# An antibody Fv against a bacterial peptidylprolyl isomerase

An arginine on one strand of this bacterial peptidylprolyl isomerase was the site's most distinctive residue, a positive charge among aromatic neighbours. The binder was an antibody Fv, its heavy and light chains each numbered sequentially. All structures and binding effects here were computed, and none was measured.

Target: DAEKAPLTTENFVQYVKDGHYNGTVFHRVIKGFMIQGGGFEAGMSQKKTRATIQNEADNGLKNKKYSIAMARAMEPHSASAQLFINSSGNDFLNHSGKNVQGWGYAVF

Starting Fv: VH: EVQLVQSGPEVKKPGASIKVSCRASGYTSNLYEITWVRQAPGQGLEWMGWIRAFNGKKNSAQKFQGRVTMTTDTSTSTAYMEVRSLRSDDTAVYYCAREELALDDDDYSDYWGQGTLVTVSS VL: DIVMTQSPLSLPVTLGQPASISCRSSRGLRDSVVPAELNWFQQRPGQSPRRLIHNVFFRDSGVPDRFSGSGSRTDFTLKISRVEAEDVGVYYCMQDFEDPYTFGQGTKVEIK

Co-folded model of the target and the binder:
Amino acid sequence: DAEKAPLTTENFVQYVKDGHYNGTVFHRVIKGFMIQGGGFEAGMSQKKTRATIQNEADNGLKNKKYSIAMARAMEPHSASAQLFINSSGNDFLNHSGKNVQGWGYAVF
Amino acid sequence: EVQLVQSGPEVKKPGASIKVSCRASGYTSNLYEITWVRQAPGQGLEWMGWIRAFNGKKNSAQKFQGRVTMTTDTSTSTAYMEVRSLRSDDTAVYYCAREELALDDDDYSDYWGQGTLVTVSS
Amino acid sequence: DIVMTQSPLSLPVTLGQPASISCRSSRGLRDSVVPAELNWFQQRPGQSPRRLIHNVFFRDSGVPDRFSGSGSRTDFTLKISRVEAEDVGVYYCMQDFEDPYTFGQGTKVEIK
């Protein structure tokens, strides 16, 4: 969805071109919520990342079942390489306002 | 940095109810799950159930589903667990555990309350 | 219910030596694409439990790297590479693959 999430898509594509995701595993699973990966190799080694990107969650894309989104720290503009797949509809992760509690998680 | 403080110990008679509270302090969000676990004296851990604050979904072990109620109050960052129709074999320390479900890239922690001893005796 | 069986149930150890705790589930704990939903908890004497390892391999924040998890399908291991005095306590494996979530019986680690 490069049109609605251009920075996120460009960032993801660059990590793919760099081979960053090769050998990574889904390291966090919460049944009925999501599965998260892109940060750790088998054997628990965390991979280095590039600079963080602006959070594009205000683009109207929703955290629907089976959509993919960027994981991040508490700071809204802190995503880099980690991602999660929504295993259910998670509307509470969607953008609701430009503040720490409401920025949400950028689908792409 | 999140601390969970549970309500104090209680002594109850068989047939009574108990409501244990679990209050979080420190920075928190509504994106969390509370798990309730109990431990009878000298015994191991037993899962009772979980509740997710952000969507109200919950589940409990079938052995408790007729007499356990779990709730959250997000305005006070407090979770509650009520056990009705207490029996002597419900004597245990009851723990709440909180997992922040924020989708961080490197911070995975659980937080546990200090435990609440509930003694059921005649 | 999935039964979690730990061995040994009592583990006297010498300071500075390795320790190993086994956990076996009565059924497999994963779908094919994700790590098993197997966790390890520590309960020091008189304290609340604390998660050490989630999803078989991954240490929680602040857990020392002398703790490691391994295993697959039904057979799982927690290892402490060099036991320290603060490692005394009871260790539990726990599956959160299907309801009801279940713990192993616990393994009491104590210094010889």

That arginine, target R28, formed a salt bridge with heavy E99 and hydrogen bonds with the backbone of heavy E100 and A102. Nearby, heavy L103 occupied a hydrophobic pocket. Each mutant was built on, and compared with, the baseline: the best design up to that point.

## CDR-H3 and its neighbouring loops

Heavy D105->N left predicted affinity about the same. The aspartate had rested against target Q82 and hydrogen-bonded to it through the backbone, whereas the asparagine made a backbone bond with target R72. The negative charge seemed dispensable.

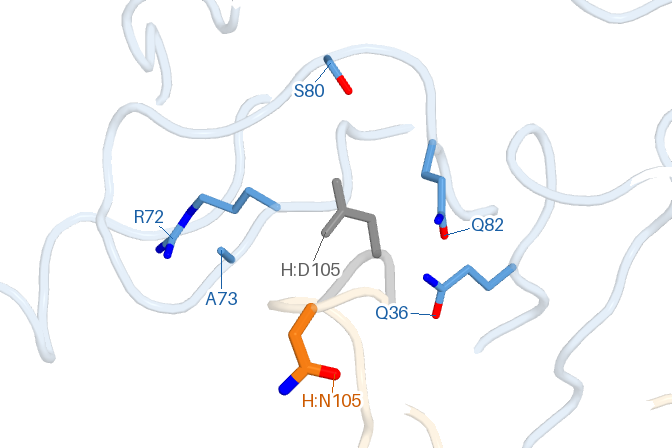
Heavy D105->N near target R72 and Q82, with the old side chain gray, the new one orange and target residues blue. Here and below, any dashes link polar atoms that lie close in one sampled model; the text goes by what most predictions agree on, which may be fewer bonds.

With heavy F54->W and D106->E, the Fv was less likely to bind, by the model. F54 had lain against target F92, while D106 had only grazed target Q46 and Q82. Both replacements were larger, but the mutant could not be placed reliably, so crowding was only a guess.

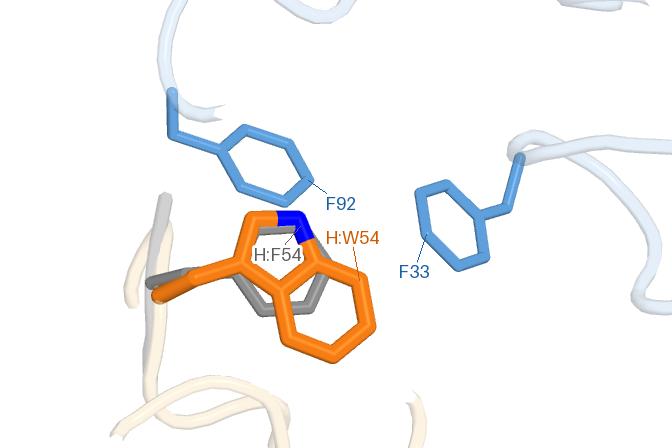
Heavy F54->W beside target F33 and F92.

Pairing heavy D105->R with light F58->L made little difference to computed binding. The long arginine kept the Q82 contacts, lay along target R72 and hydrogen-bonded to target S78 and S80. The leucine retained target M44 but lost the phenylalanine's contacts with V25, H27 and F40, and the heavy E99 salt bridge disappeared. Gains and losses may have cancelled.

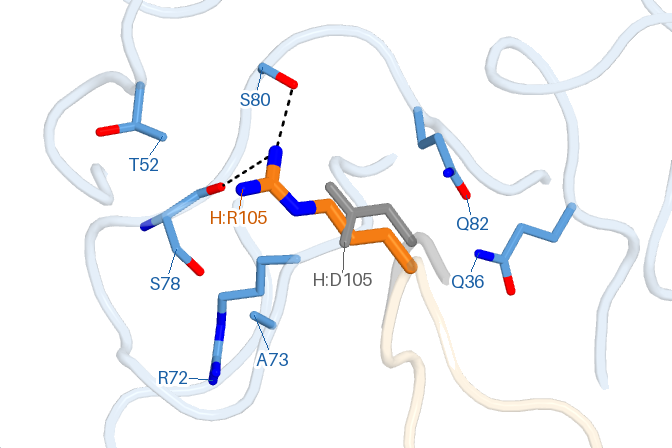
Heavy D105->R near target R72, S78, S80 and Q82.

Predicted affinity was lower for heavy L31->I with L103->N. L31 had touched target F92 and L93, and L103 had filled the pocket formed by target F33, M34, A71, F84, L93 and Y105. Burying a polar amide there would plausibly be costly, although the mutant's position was uncertain and neither mutation was tested alone.

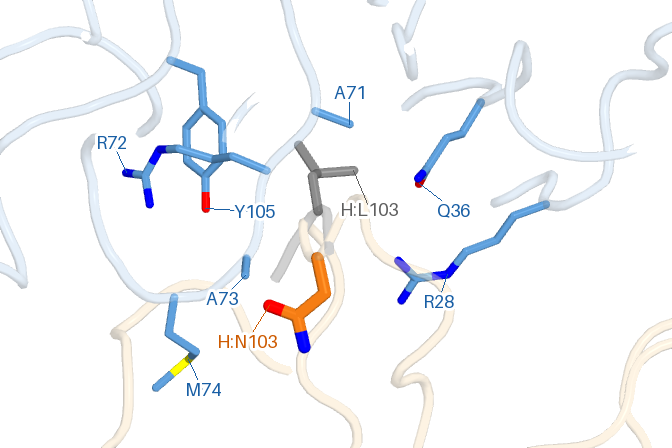
Heavy L103->N among target A71, R72 and Y105.

Heavy L101->E with Y108->G came out behind in the prediction. L101 had met target F33, while Y108 had leaned on target H27 and R28 and hydrogen-bonded to H27 and Q36. No dependable complex emerged. Placing charge beside an aromatic ring, removing the tyrosine, or both could have been responsible.

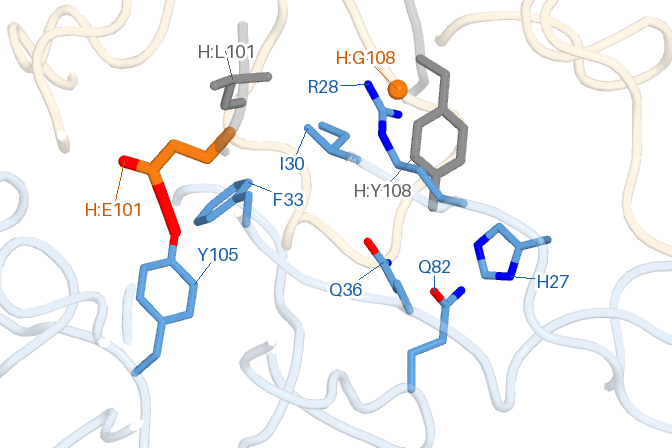
Heavy Y108->G and L101->E near target H27, R28, F33 and Q36.

Computed binding held steady after heavy D105->L. Leucine gave up the backbone bond to target Q82 but nestled against target A71, R72 and Q82, while heavy D104 lost its bond to R72. This position evidently accepted nonpolar side chains too.

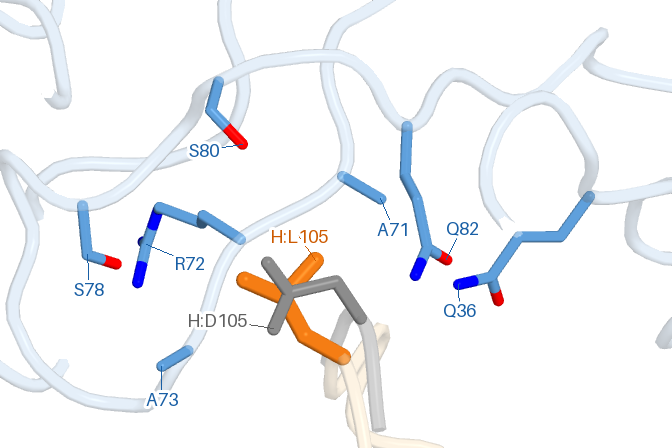
Heavy D105->L beside target A71, R72 and Q82.

Heavy N30->P with A102->G finished level in the prediction. Position 30 went from no lasting contact to brushing target Q101. Glycine preserved the alanine's hydrogen bond to target R28, which needed only the backbone. The starting Fv remained the baseline.

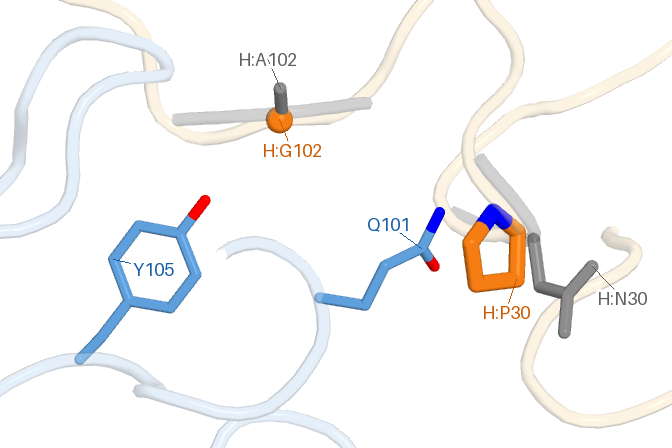
Heavy A102->G and N30->P with target Q101 and Y105.

## The CDR-H3 tip and the helical patch

Computed binding went up with heavy D104->F, which became the baseline. The aspartate's hydrogen bonds to target Q36 and R72 had both come from its backbone. Phenylalanine kept the first and laid its ring against target A73 and M74, while heavy D105 took over the R72 bond and heavy D106 reached A73. Covering this nonpolar surface probably explained the gain.

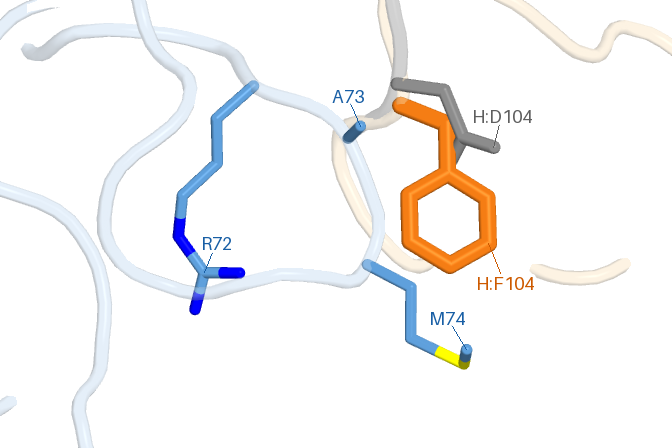
Heavy D104->F beside target R72, A73 and M74.

Heavy L31->F was about as likely to bind as the baseline, by the model. Leucine had touched both target F92 and L93, but the ring met only F92, and a few CDR-H3 contacts slipped. Extra bulk brought no apparent benefit.

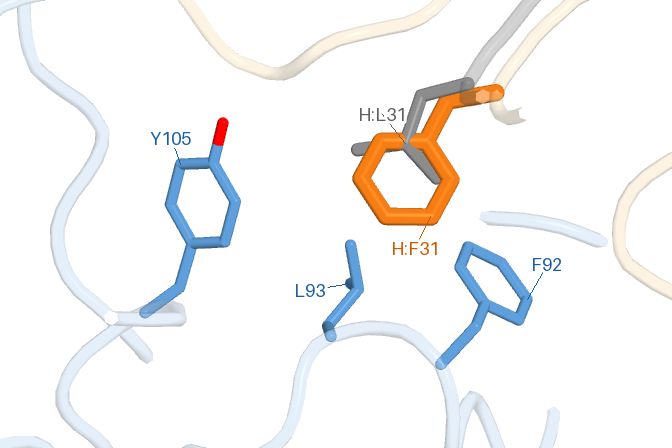
Heavy L31->F near target F92 and L93.

Predicted affinity scarcely moved with heavy N55->S. The asparagine had merely skimmed target F92, and the shorter serine made no lasting contact, suggesting a peripheral position.

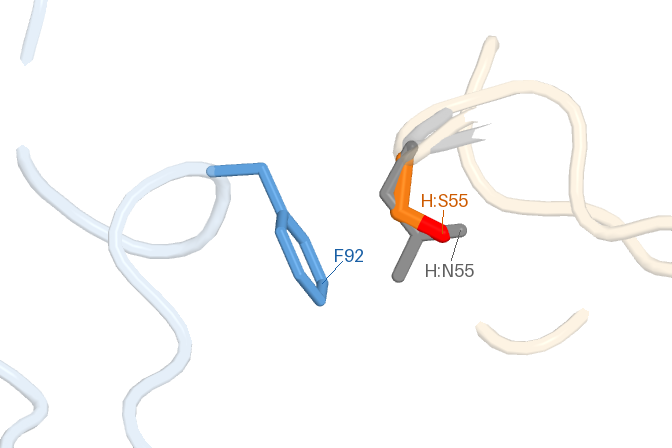
Heavy N55->S near target F92.

Heavy L103->P with light P35->M came out ahead in the prediction, and both were carried forward. Proline touched less of the pocket than leucine had, retaining target F84 and Y105 and the backbone bond with R72. Light position 35 shifted from target F26 to V25. Heavy L101 gained target I30 and light N55 gained target H27, though the heavy E99 salt bridge was lost. Proline may have stiffened the loop in a useful shape, but the methionine could equally have mattered.

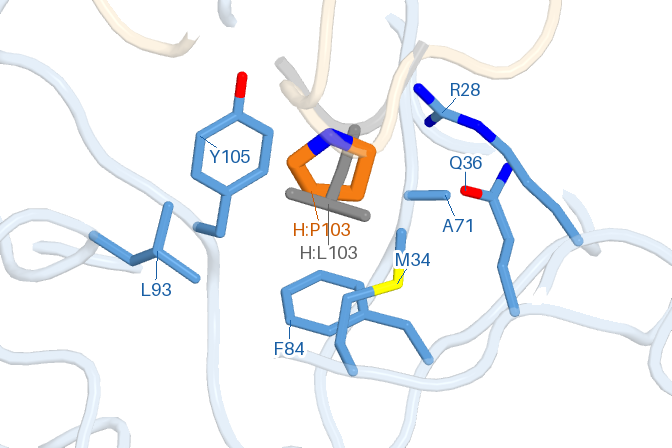
Heavy L103->P among target M34, F84, L93 and Y105.

## The light-chain edge and nearby heavy loops

For light N55->K, computed binding went down. Asparagine had sat against target H27, whereas lysine lay against target R28, bringing like charges together. Light V34 and E37 also lost their contacts with target I35 and V29, respectively. Repulsion or excess length was a plausible cause.

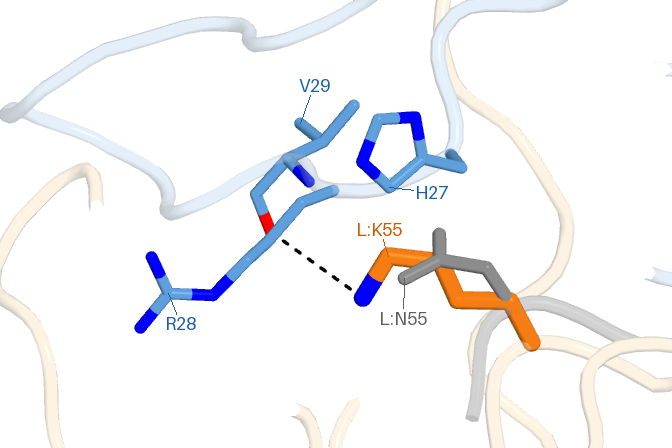
Light N55->K near target H27, R28 and V29.

The prediction was essentially unchanged for heavy T28->V with light V33->N. Neither threonine nor valine engaged the target steadily at heavy 28, and light 33 only grazed target F26 either way. Swapping polarity apparently mattered little at these margins.

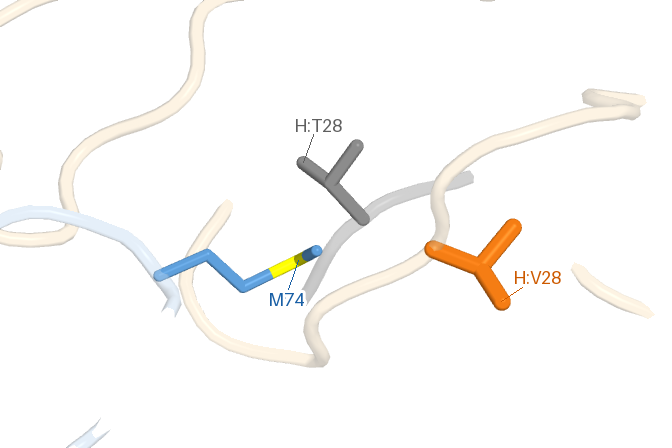
Heavy T28->V near target M74.

Heavy D105->T with light V34->T gave similar predicted affinity. The heavy threonine preserved the aspartate's contacts with target R72, A73 and Q82 and added A71. The light threonine kept target V29 but lost F26 and I35. Heavy Y108 shed hydrogen bonds while new contacts formed elsewhere, perhaps in compensation. The baseline stayed as it was.

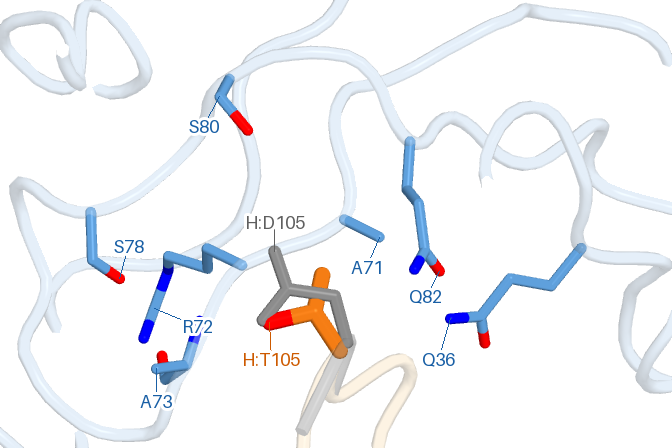
Heavy D105->T beside target A71, R72, A73 and Q82.

## CDR-H2 beside target F33 and F92

Heavy F54->Y neither raised nor lowered computed binding appreciably. Tyrosine rested on target F92 just as phenylalanine had. Salt bridges formed from heavy E99 to target R28 and from light E37 to target K31, but light-chain contacts with target V29 and H27 were lost. The mutation was not kept.

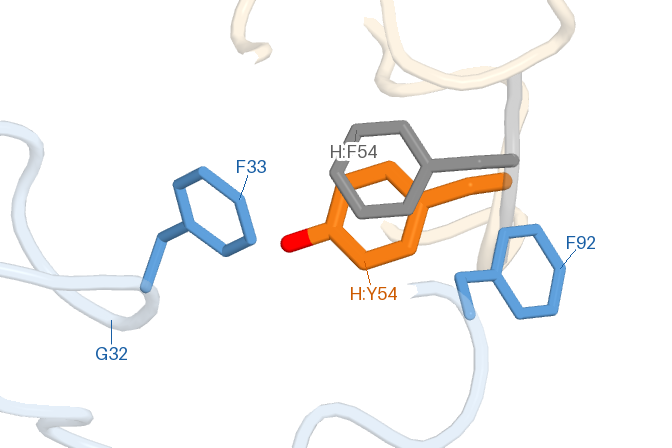
Heavy F54->Y near target G32, F33 and F92.

Predicted affinity was higher when heavy F54->Y was combined with light D96->N, and this pair entered the baseline. The ring now reached target F33 as well as F92, heavy L31 traded target L93 for F33, and the heavy E99 salt bridge returned. Light 96 had no lasting target contact before or after. Since tyrosine alone had been neutral, removing the charge probably helped indirectly, on its own or together with the tyrosine; the contacts did not show how.

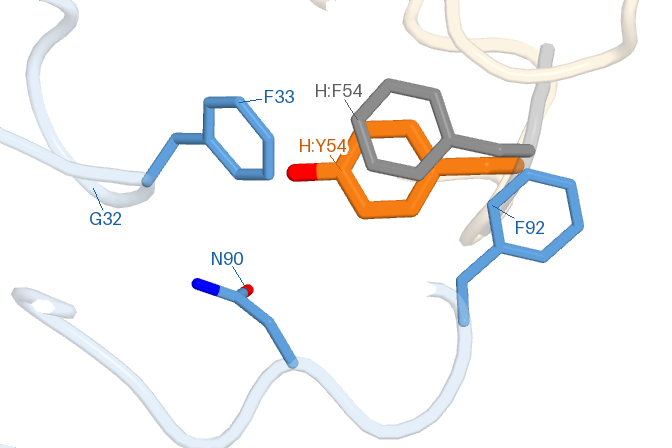
Heavy F54->Y, from the mutant with light D96->N, near target F33 and F92.

Heavy R52->Q with Y54->F was far less likely to bind, by the model. Glutamine kept the arginine's hydrogen bond to the backbone of target K31, and phenylalanine still touched target F33 and F92. Heavy D105 lost a bond to target Q46 and light N55 lost target V29, but such modest changes did not explain so large a drop. The arginine's charge or reach may have mattered, though its role was not isolated.

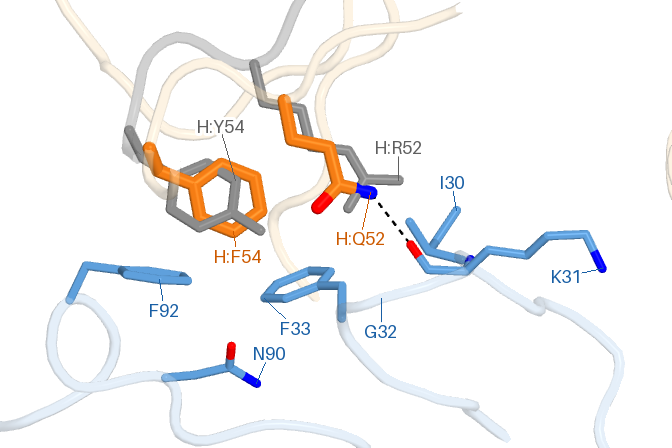
Heavy Y54->F and R52->Q near target K31, F33 and F92.

## What the predictions favored at this site

The best design carried heavy F54->Y, L103->P and D104->F with light P35->M and D96->N. It came out far ahead of the starting Fv in the prediction, with a confidently modelled interface.

Best Fv: VH: EVQLVQSGPEVKKPGASIKVSCRASGYTSNLYEITWVRQAPGQGLEWMGWIRAYNGKKNSAQKFQGRVTMTTDTSTSTAYMEVRSLRSDDTAVYYCAREELAPFDDDYSDYWGQGTLVTVSS VL: DIVMTQSPLSLPVTLGQPASISCRSSRGLRDSVVMAELNWFQQRPGQSPRRLIHNVFFRDSGVPDRFSGSGSRTDFTLKISRVEAEDVGVYYCMQNFEDPYTFGQGTKVEIK

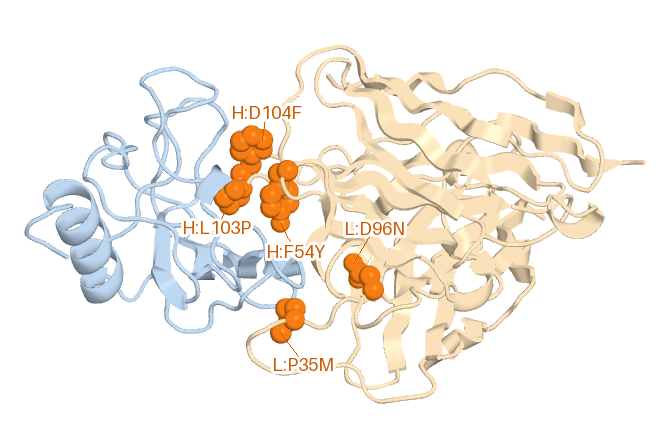
The whole final complex, with the target pale blue, the binder pale orange and side chains differing from the start as orange spheres.

The predictions favored a CDR-H3 that hydrogen-bonded through its backbone to target R28, Q36 and R72 while covering the nonpolar surfaces around them. The clearest single lesson was an aromatic ring at heavy 104, over target A73 and M74. The pocket at target F84 and Y105 accepted leucine or proline at heavy 103. The best design also kept heavy L101 against target I30 and F33, and heavy Y108 against target H27 and R28.

On one flank, target F33 and F92 were matched by hydrophobic heavy L31 and aromatic Y54, with heavy R52 bonded to the backbone of target K31. On the other, light V34, M35 and F58 covered the patch around target V25, F26 and V29. Neutral light N96 was favored in the company of heavy Y54. Heavy 105 tolerated charged, polar and nonpolar side chains, and the marginal positions offered little.

The predictions argued against lysine at light 55, beside target R28. Less certainly, because these mutations came in pairs, they discouraged polar or charged residues at heavy 101 and 103, tryptophan at heavy 54, and the loss of heavy Y108 or R52.